Substitutions in a nanobody against a Bacillaceae DNA-binding protein

The starting design is a nanobody (VHH) that sits against an acidic stretch of a Bacillaceae DNA-binding protein, using mainly CDR1 and CDR3. All structures and binding effects here are computed, and only experiments could confirm them. Numbering is sequential along each chain, with no antibody scheme.

Target: MEYEEFQNRINEFKQLEMTIPRYYEYIDDDIELTPNDIASIFQKDVKRVRCWFNPGLKHGALPSIDPTRHRCTGRQLKEWLFKRDLRSLMKDKKFMELR

Starting design: QVQLVESGGGLVQAGDSLRLSCAASGRSIRIQTIGWFRQALGKEREFVAVINALDGNTYYTDSVKGRFTISRDNAKNTVYLQMNSLKPEDTAVYYCARARSLSTDEPDEVEEYDYWGQGTQVTVSS

Co-folded model of the target and the binder:
Amino acid sequence: MEYEEFQNRINEFKQLEMTIPRYYEYIDDDIELTPNDIASIFQKDVKRVRCWFNPGLKHGALPSIDPTRHRCTGRQLKEWLFKRDLRSLMKDKKFMELR
Amino acid sequence: QVQLVESGGGLVQAGDSLRLSCAASGRSIRIQTIGWFRQALGKEREFVAVINALDGNTYYTDSVKGRFTISRDNAKNTVYLQMNSLKPEDTAVYYCARARSLSTDEPDEVEEYDYWGQGTQVTVSS
Repeated sequence: MEYEEFQNRINEFKQLEMTIPRYYEYIDDDIELTPNDIASIFQKDVKRVRCWFNPGLKHGALPSIDPTRHRCTGRQLKEWLFKRDLRSLMKDKKFMELR
Repeated sequence: QVQLVESGGGLVQAGDSLRLSCAASGRSIRIQTIGWFRQALGKEREFVAVINALDGNTYYTDSVKGRFTISRDNAKNTVYLQMNSLKPEDTAVYYCARARSLSTDEPDEVEEYDYWGQGTQVTVSS
């Protein structure tokens, strides 16, 4: 399942009482975020958030729109998080029944 | 897409108060940094105030400090501009806007805002 399909079907998943991370709804796709913004939203150490942009990450780095400072769009962040969330979502029996 | 709708403008006397509202579209709570700008006849749009989405910190242009207060009601997804001790110089169309970035070093720059309301007229007579 791709990110865009997931976003379009969020209400279906909520009606099945699946636990869906709230940030898919309250972060707009086109808003720009710094590592400090992301750290504040997720209550993480900013040094750890900066590591998410590291090109050497095994499963892919969080893209940056600024080559000199790390910044991403809300969509880039949510797509990056979705790759990690998908494994947990795929384990939910209700999610598999929506196929 | 973000839709912003201003309301609360009108004609008042010098010394009066008005409260402007900036309502964002939809029922979903969104993380947004919202600013107010104004444009007097024949002048460029100028910054008035901003409230940061994350920490609620506020910043004002010098000419309105102590008279205007920006605030946010998260339950209603609405930002307010309380304008007290109004002066004829405050006469303008007032616009609310959403910042392109959640945080910016230049919150008073028009180019930092990517969505704008339609504006509401405030007229202060002597």

The target offers a loop carrying D28, D30 and E32, flanked by helices bearing Y26 on one side and D37 and I41 on the other. The binder's CDR1 lies against target Y26, while CDR3 follows the loop, pairing its backbone with target E32 and reaching target D37. From CDR2, binder L54 also rests on D37. Substitutions below are always in the binder, and each step starts from the running best.

The first step is A99S/R100T/L102Y, and predicted binding is far worse than that of the starting design. In CDR3, A99 only grazes target I31, R100 and L102 make backbone hydrogen bonds with target E32, and L102 packs against target I31, L33 and D37. The variant has no reliable placement, so its contacts cannot be read. Tyrosine may be too bulky for the leucine's spot, and threonine removes a positive charge beside an acidic loop.

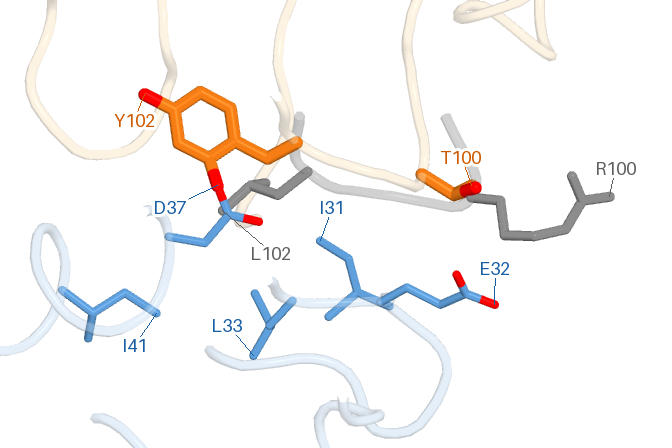
L102Y and R100T near target I31, E32, L33 and D37, with old side chains gray, new ones orange and target residues blue. In every panel, a dashed line is a polar contact in that particular model; a bond that most other predictions lack is treated as absent in the text.

In this model, I29M/R98E appears to leave the binder much worse at binding the target. I29 in CDR1 has little contact to lose, but R98 in CDR3 forms salt bridges with target D28 and D30. No convincing complex emerges, and a glutamate repelled by those aspartates is the natural suspect.

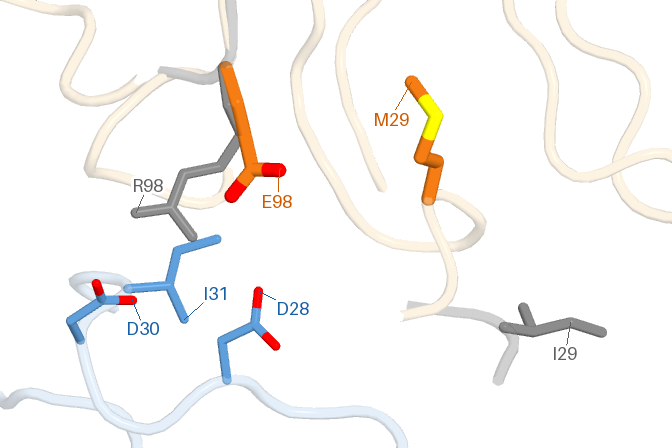
R98E and I29M, overlaid on the earlier pose, near target D28, D30 and I31.

The modelled interface after I31N/L102E is plausibly far less stable. Binder I31 in CDR1 packs on target Y26 and I41, and hydrogen-bonds to Y26 backbone to backbone. Both substitutions put polar groups where hydrocarbon was packed, and the glutamate would also lie near target D37. Either could explain why the binder finds no dependable position.

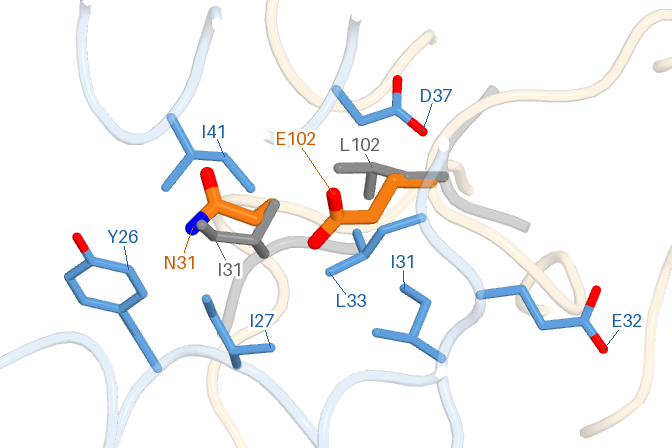
L102E and I31N, overlaid on the earlier pose, near target Y26, L33, D37 and I41.

Predicted binding after R30H/R98K/S101K is far worse than that of the running best, with no trustworthy pose. Binder R30 in CDR1 had packed on target Y26, bonded to the backbone of E25 and paired with D28. Binder S101 in CDR3 had hydrogen-bonded to target E32 and R71. Lysine keeps the charge at 98 but lacks arginine's broad, forked tip, which may matter for spanning neighboring aspartates, though the other substitutions could equally be responsible.

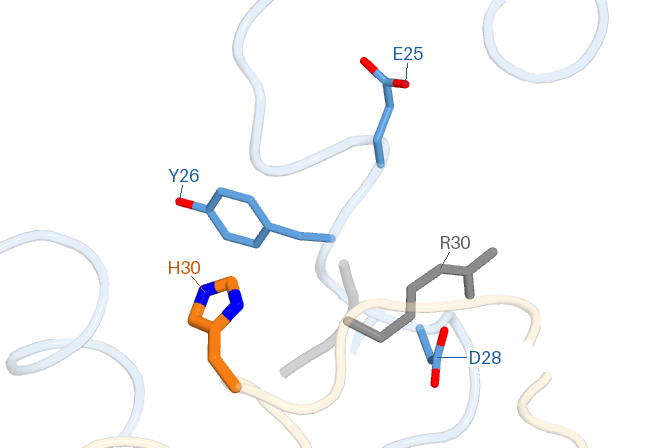
R30H, overlaid on the earlier pose, near target E25, Y26 and D28.

L54M/A99H/L102I appears to make the modelled binder much poorer at binding, and its placement becomes uncertain. Positions 54 and 102 stay hydrophobic, but both leucines lay on target D37 and their replacements differ in shape. Histidine also needs much more room than alanine did beside target I31. A poor steric fit is a reasonable guess.

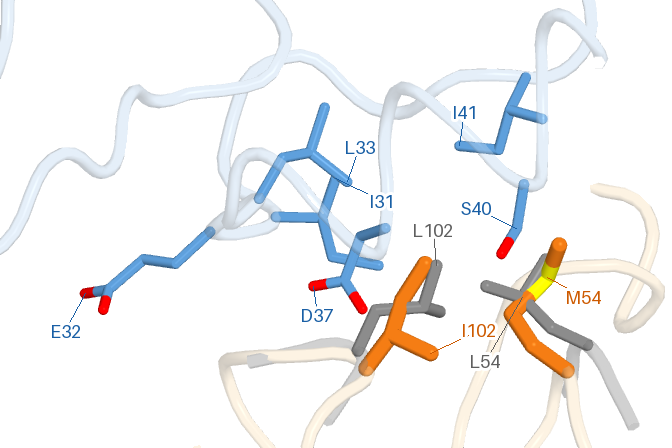
L102I and L54M near target I31, L33, D37 and I41.

With L54E/R100D, the predicted interface is plausibly much less stable. L54 rested on target D37 and R100 on target E32, so each new carboxylate would face another. Repulsion is a likely reason that no clear binding mode survives.

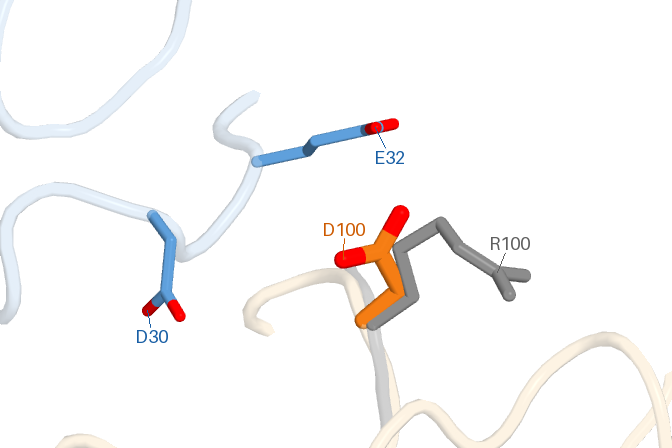
R100D, overlaid on the earlier pose, near target D30 and E32.

Binding after L54Q/R100Y/L102K is predicted to fall far below that of the running best. Lysine might seem suited to target D37, but L102 also covers the nonpolar target residues I31 and L33, where burying a charge would be costly. The binder also gives up the leucine at 54 and the positive charge at 100, and no longer docks convincingly.

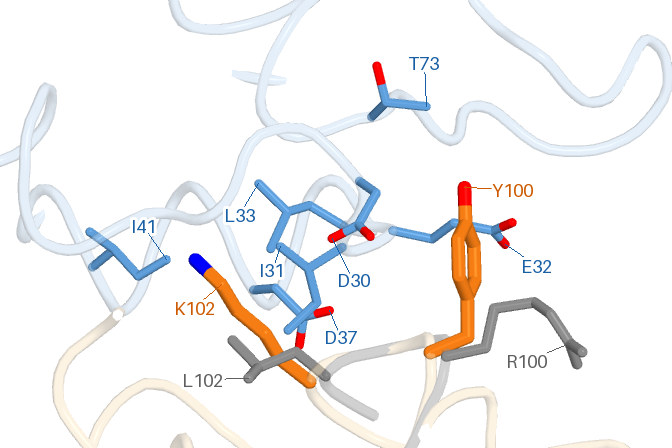
R100Y and L102K, overlaid on the earlier pose, near target I31, E32, L33 and D37.

In this model, Q32E/R98Q/Y115Q leaves the binder much worse at binding. Binder Q32 in CDR1 hydrogen-bonds to target D28, while Y115 in CDR3 both packs on and hydrogen-bonds to target D30. The step puts an acid beside D28, neutralizes R98 and removes the ring from D30. That probably undoes the hold on both aspartates, although the pose is too uncertain to show it.

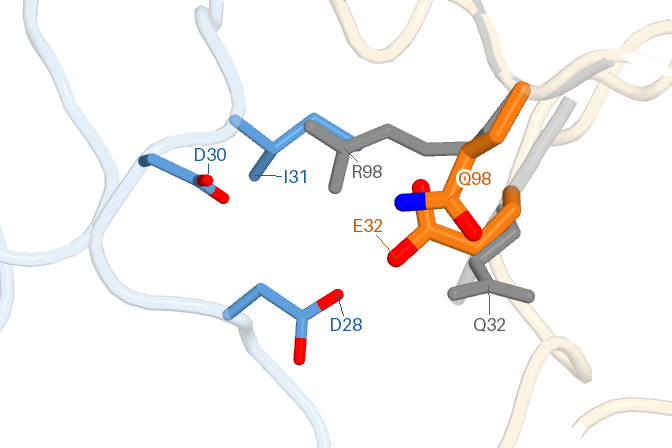
R98Q and Q32E, overlaid on the earlier pose, near target D28, D30 and I31.

The computed interface after I29L/L54A/L102N is plausibly far less stable, without a settled pose. I29 only brushes target E25 and Y26, so suspicion falls on the lost leucines. Alanine has little reach toward target D37, and asparagine, although close to leucine in size, is a poor partner for target I31 and L33.

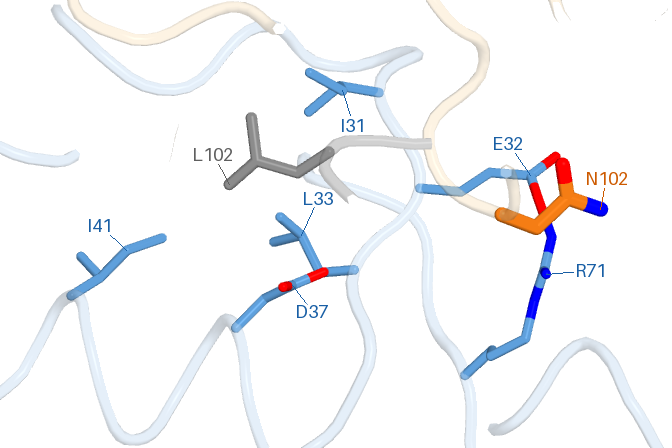
L102N, overlaid on the earlier pose, near target I31, L33 and D37.

Predicted binding after I31L/Y115F is worse than that of the running best. Binder L31 still packs on target Y26 and I41 and adds I27, but loses the backbone bond to Y26. F115 lacks the hydroxyl and makes no lasting contact, which suggests that the hydrogen bond held the ring against target D30. Elsewhere, binder R27 takes over from R30 in pairing with target D28, and L102 slips off target I31. Even conservative substitutions can rearrange their neighbors.

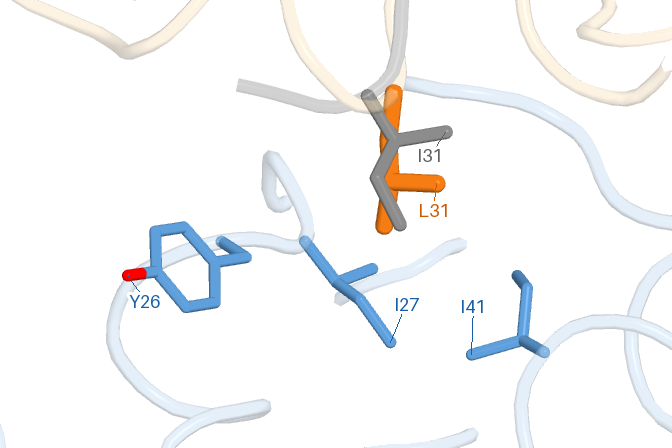
I31L near target Y26, I27 and I41.

I31G/L102W/Y115F appears, in the model, to leave the binder far worse at binding. Glycine removes the side chain that lay on target Y26 and I41, tryptophan may overfill the leucine's site, and phenylalanine again cannot hydrogen-bond to target D30. No credible complex is available to separate these effects.

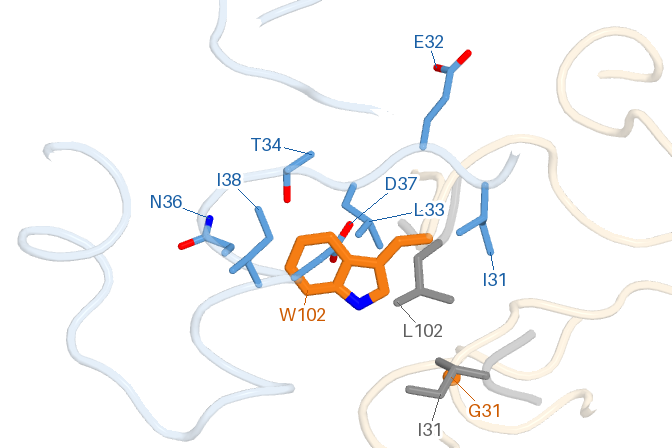
L102W and I31G, overlaid on the earlier pose, near target I31, E32, L33 and D37.

The predicted interface after R30Y/R100K/S101R is plausibly more stable, and this becomes the running best. Binder R101 trades the serine's hydrogen bonds for packing and a salt bridge with target E32, despite approaching the positive target R71. K100 loses its packing on E32 but keeps the backbone bond, which needs no particular side chain. Y30 stays on target Y26 while giving up the arginine's polar contacts, and binder R27 steps in to pair with target D28. Binder I31 loses its backbone bond to Y26. The new charge pair at E32 is an appealing explanation, but no substitution is tested alone.

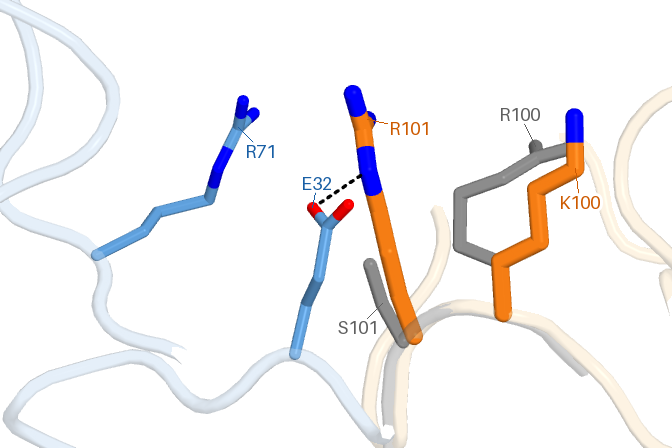
S101R and R100K near target E32 and R71.

Binding after I31V/R98S/L102Y is predicted to be far worse than that of the new running best, and the placement is unreliable. Valine offers less surface to target Y26 and I41, serine cannot form salt bridges with target D28 and D30, and tyrosine may crowd target L33 and D37. The arginine at 101 evidently does not make up for this combination.

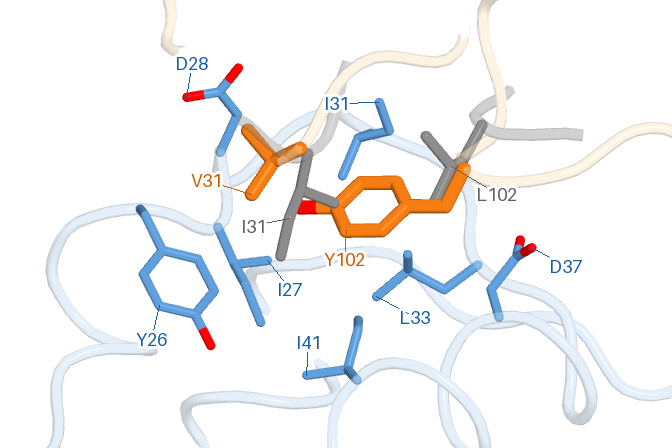
L102Y and I31V near target Y26, I31, L33, D37 and I41.

In this model, Q32A/D114K appears to leave the binder better at binding the target, and both substitutions are carried forward. Binder D114 in CDR3 sat close to the like-charged target D30, whereas K114 packs against it and forms a salt bridge. A32 gives up the hydrogen bond to target D28 and only skims target I31. Binder S28 also settles onto target Y26, while L102 leaves target I31. Turning repulsion into attraction probably drives the gain, though alanine may contribute.

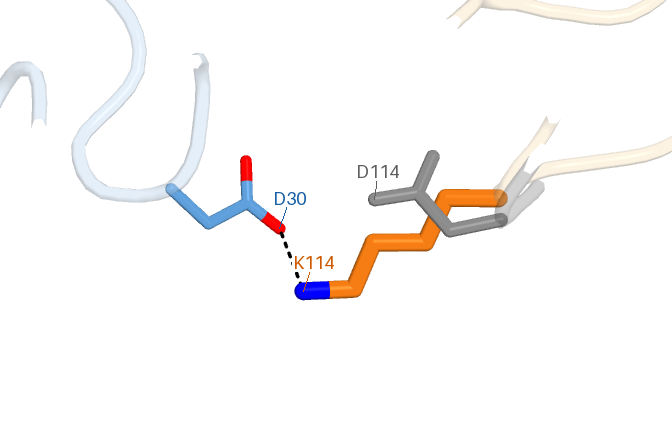
D114K near target D30.

The modelled interface after I31G/R98N/R101M is plausibly much less stable. Binder I31, by now packed on target Y26, I27 and I41, loses its side chain, and neutral residues replace the arginines paired with target D28, D30 and E32. Stripping both packing and charge pairing would account for the lack of a well-defined complex.

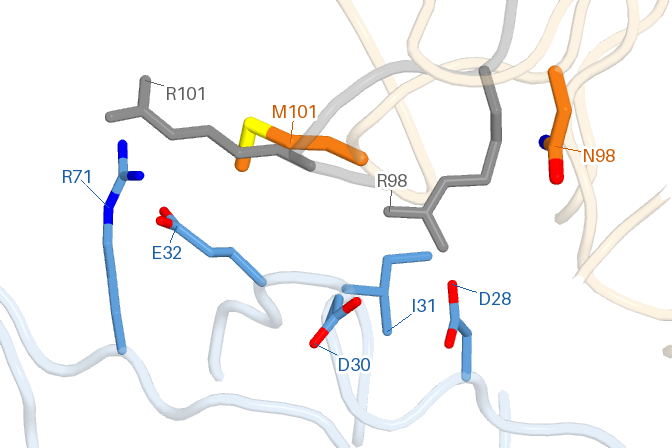
R101M and R98N near target D28, D30 and E32.

Predicted binding after L54R/Y115D is worse than that of the running best. L54 is now only in glancing contact with target S40 and I41, and R54 gains a hydrogen bond to the S40 backbone. D115, however, replaces the tyrosine's packing and hydrogen bond with a negative charge beside target D30, which likely outweighs that gain. Binder R101 also leans onto target R71, and binder I31 loses touch with target I27.

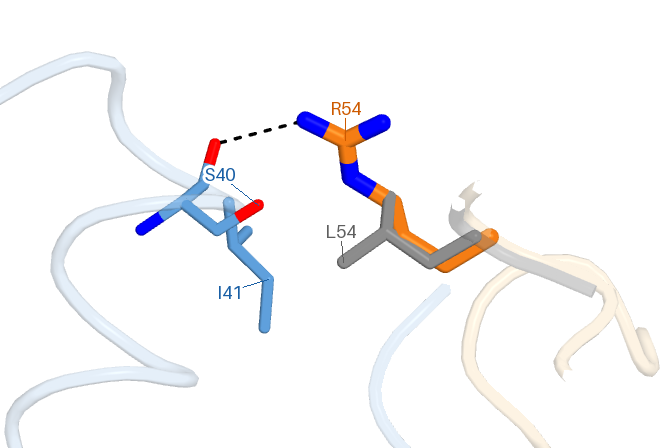
L54R near target S40 and I41.

Y30L/L102F appears to leave the modelled binder much worse at binding, with no secure pose. Leucine removes the ring that packed on target Y26, while phenylalanine brings a rigid ring to target L33 and D37. Both sites stay nonpolar, so shape may be the problem.

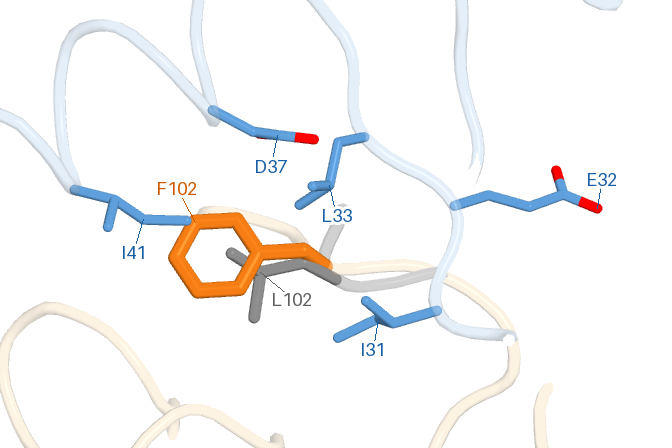
L102F near target I31, L33, D37 and I41.

The best design overall carries R30Y/Q32A/R100K/S101R/D114K. Its predicted binding is far better than the starting design's, with moderate confidence in the modelled interface.

Final design: QVQLVESGGGLVQAGDSLRLSCAASGRSIYIATIGWFRQALGKEREFVAVINALDGNTYYTDSVKGRFTISRDNAKNTVYLQMNSLKPEDTAVYYCARAKRLSTDEPDEVEEYKYWGQGTQVTVSS

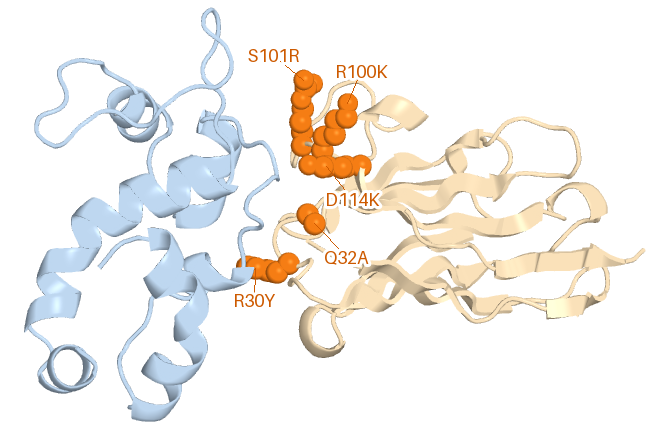
The final complex, with the target pale blue, the binder pale orange and side chains that differ from the start as orange spheres.

For this target, the predictions favor positive side chains along the acidic loop: binder R27 at target D28, R98 between D28 and D30, K114 at D30 and R101 at E32. Binder Y115 adds a ring and a hydroxyl at target D30, S103 hydrogen-bonds to target D37, and the backbones of K100 and L102 pair with target E32.

Around those charges, the predictions favor close-fitting packing, with binder Y30 and I31 on target Y26, that isoleucine also on target I27 and I41, and binder L102 on target L33 and D37. Every variant that replaces binder I31, R98, L102 or Y115 fares worse, although always with other substitutions present, so keeping them is prudent rather than individually proven. What the predictions argue against is placing acids opposite the target's carboxylates, stripping its charge partners, and putting polar or oversized side chains in the packing sites.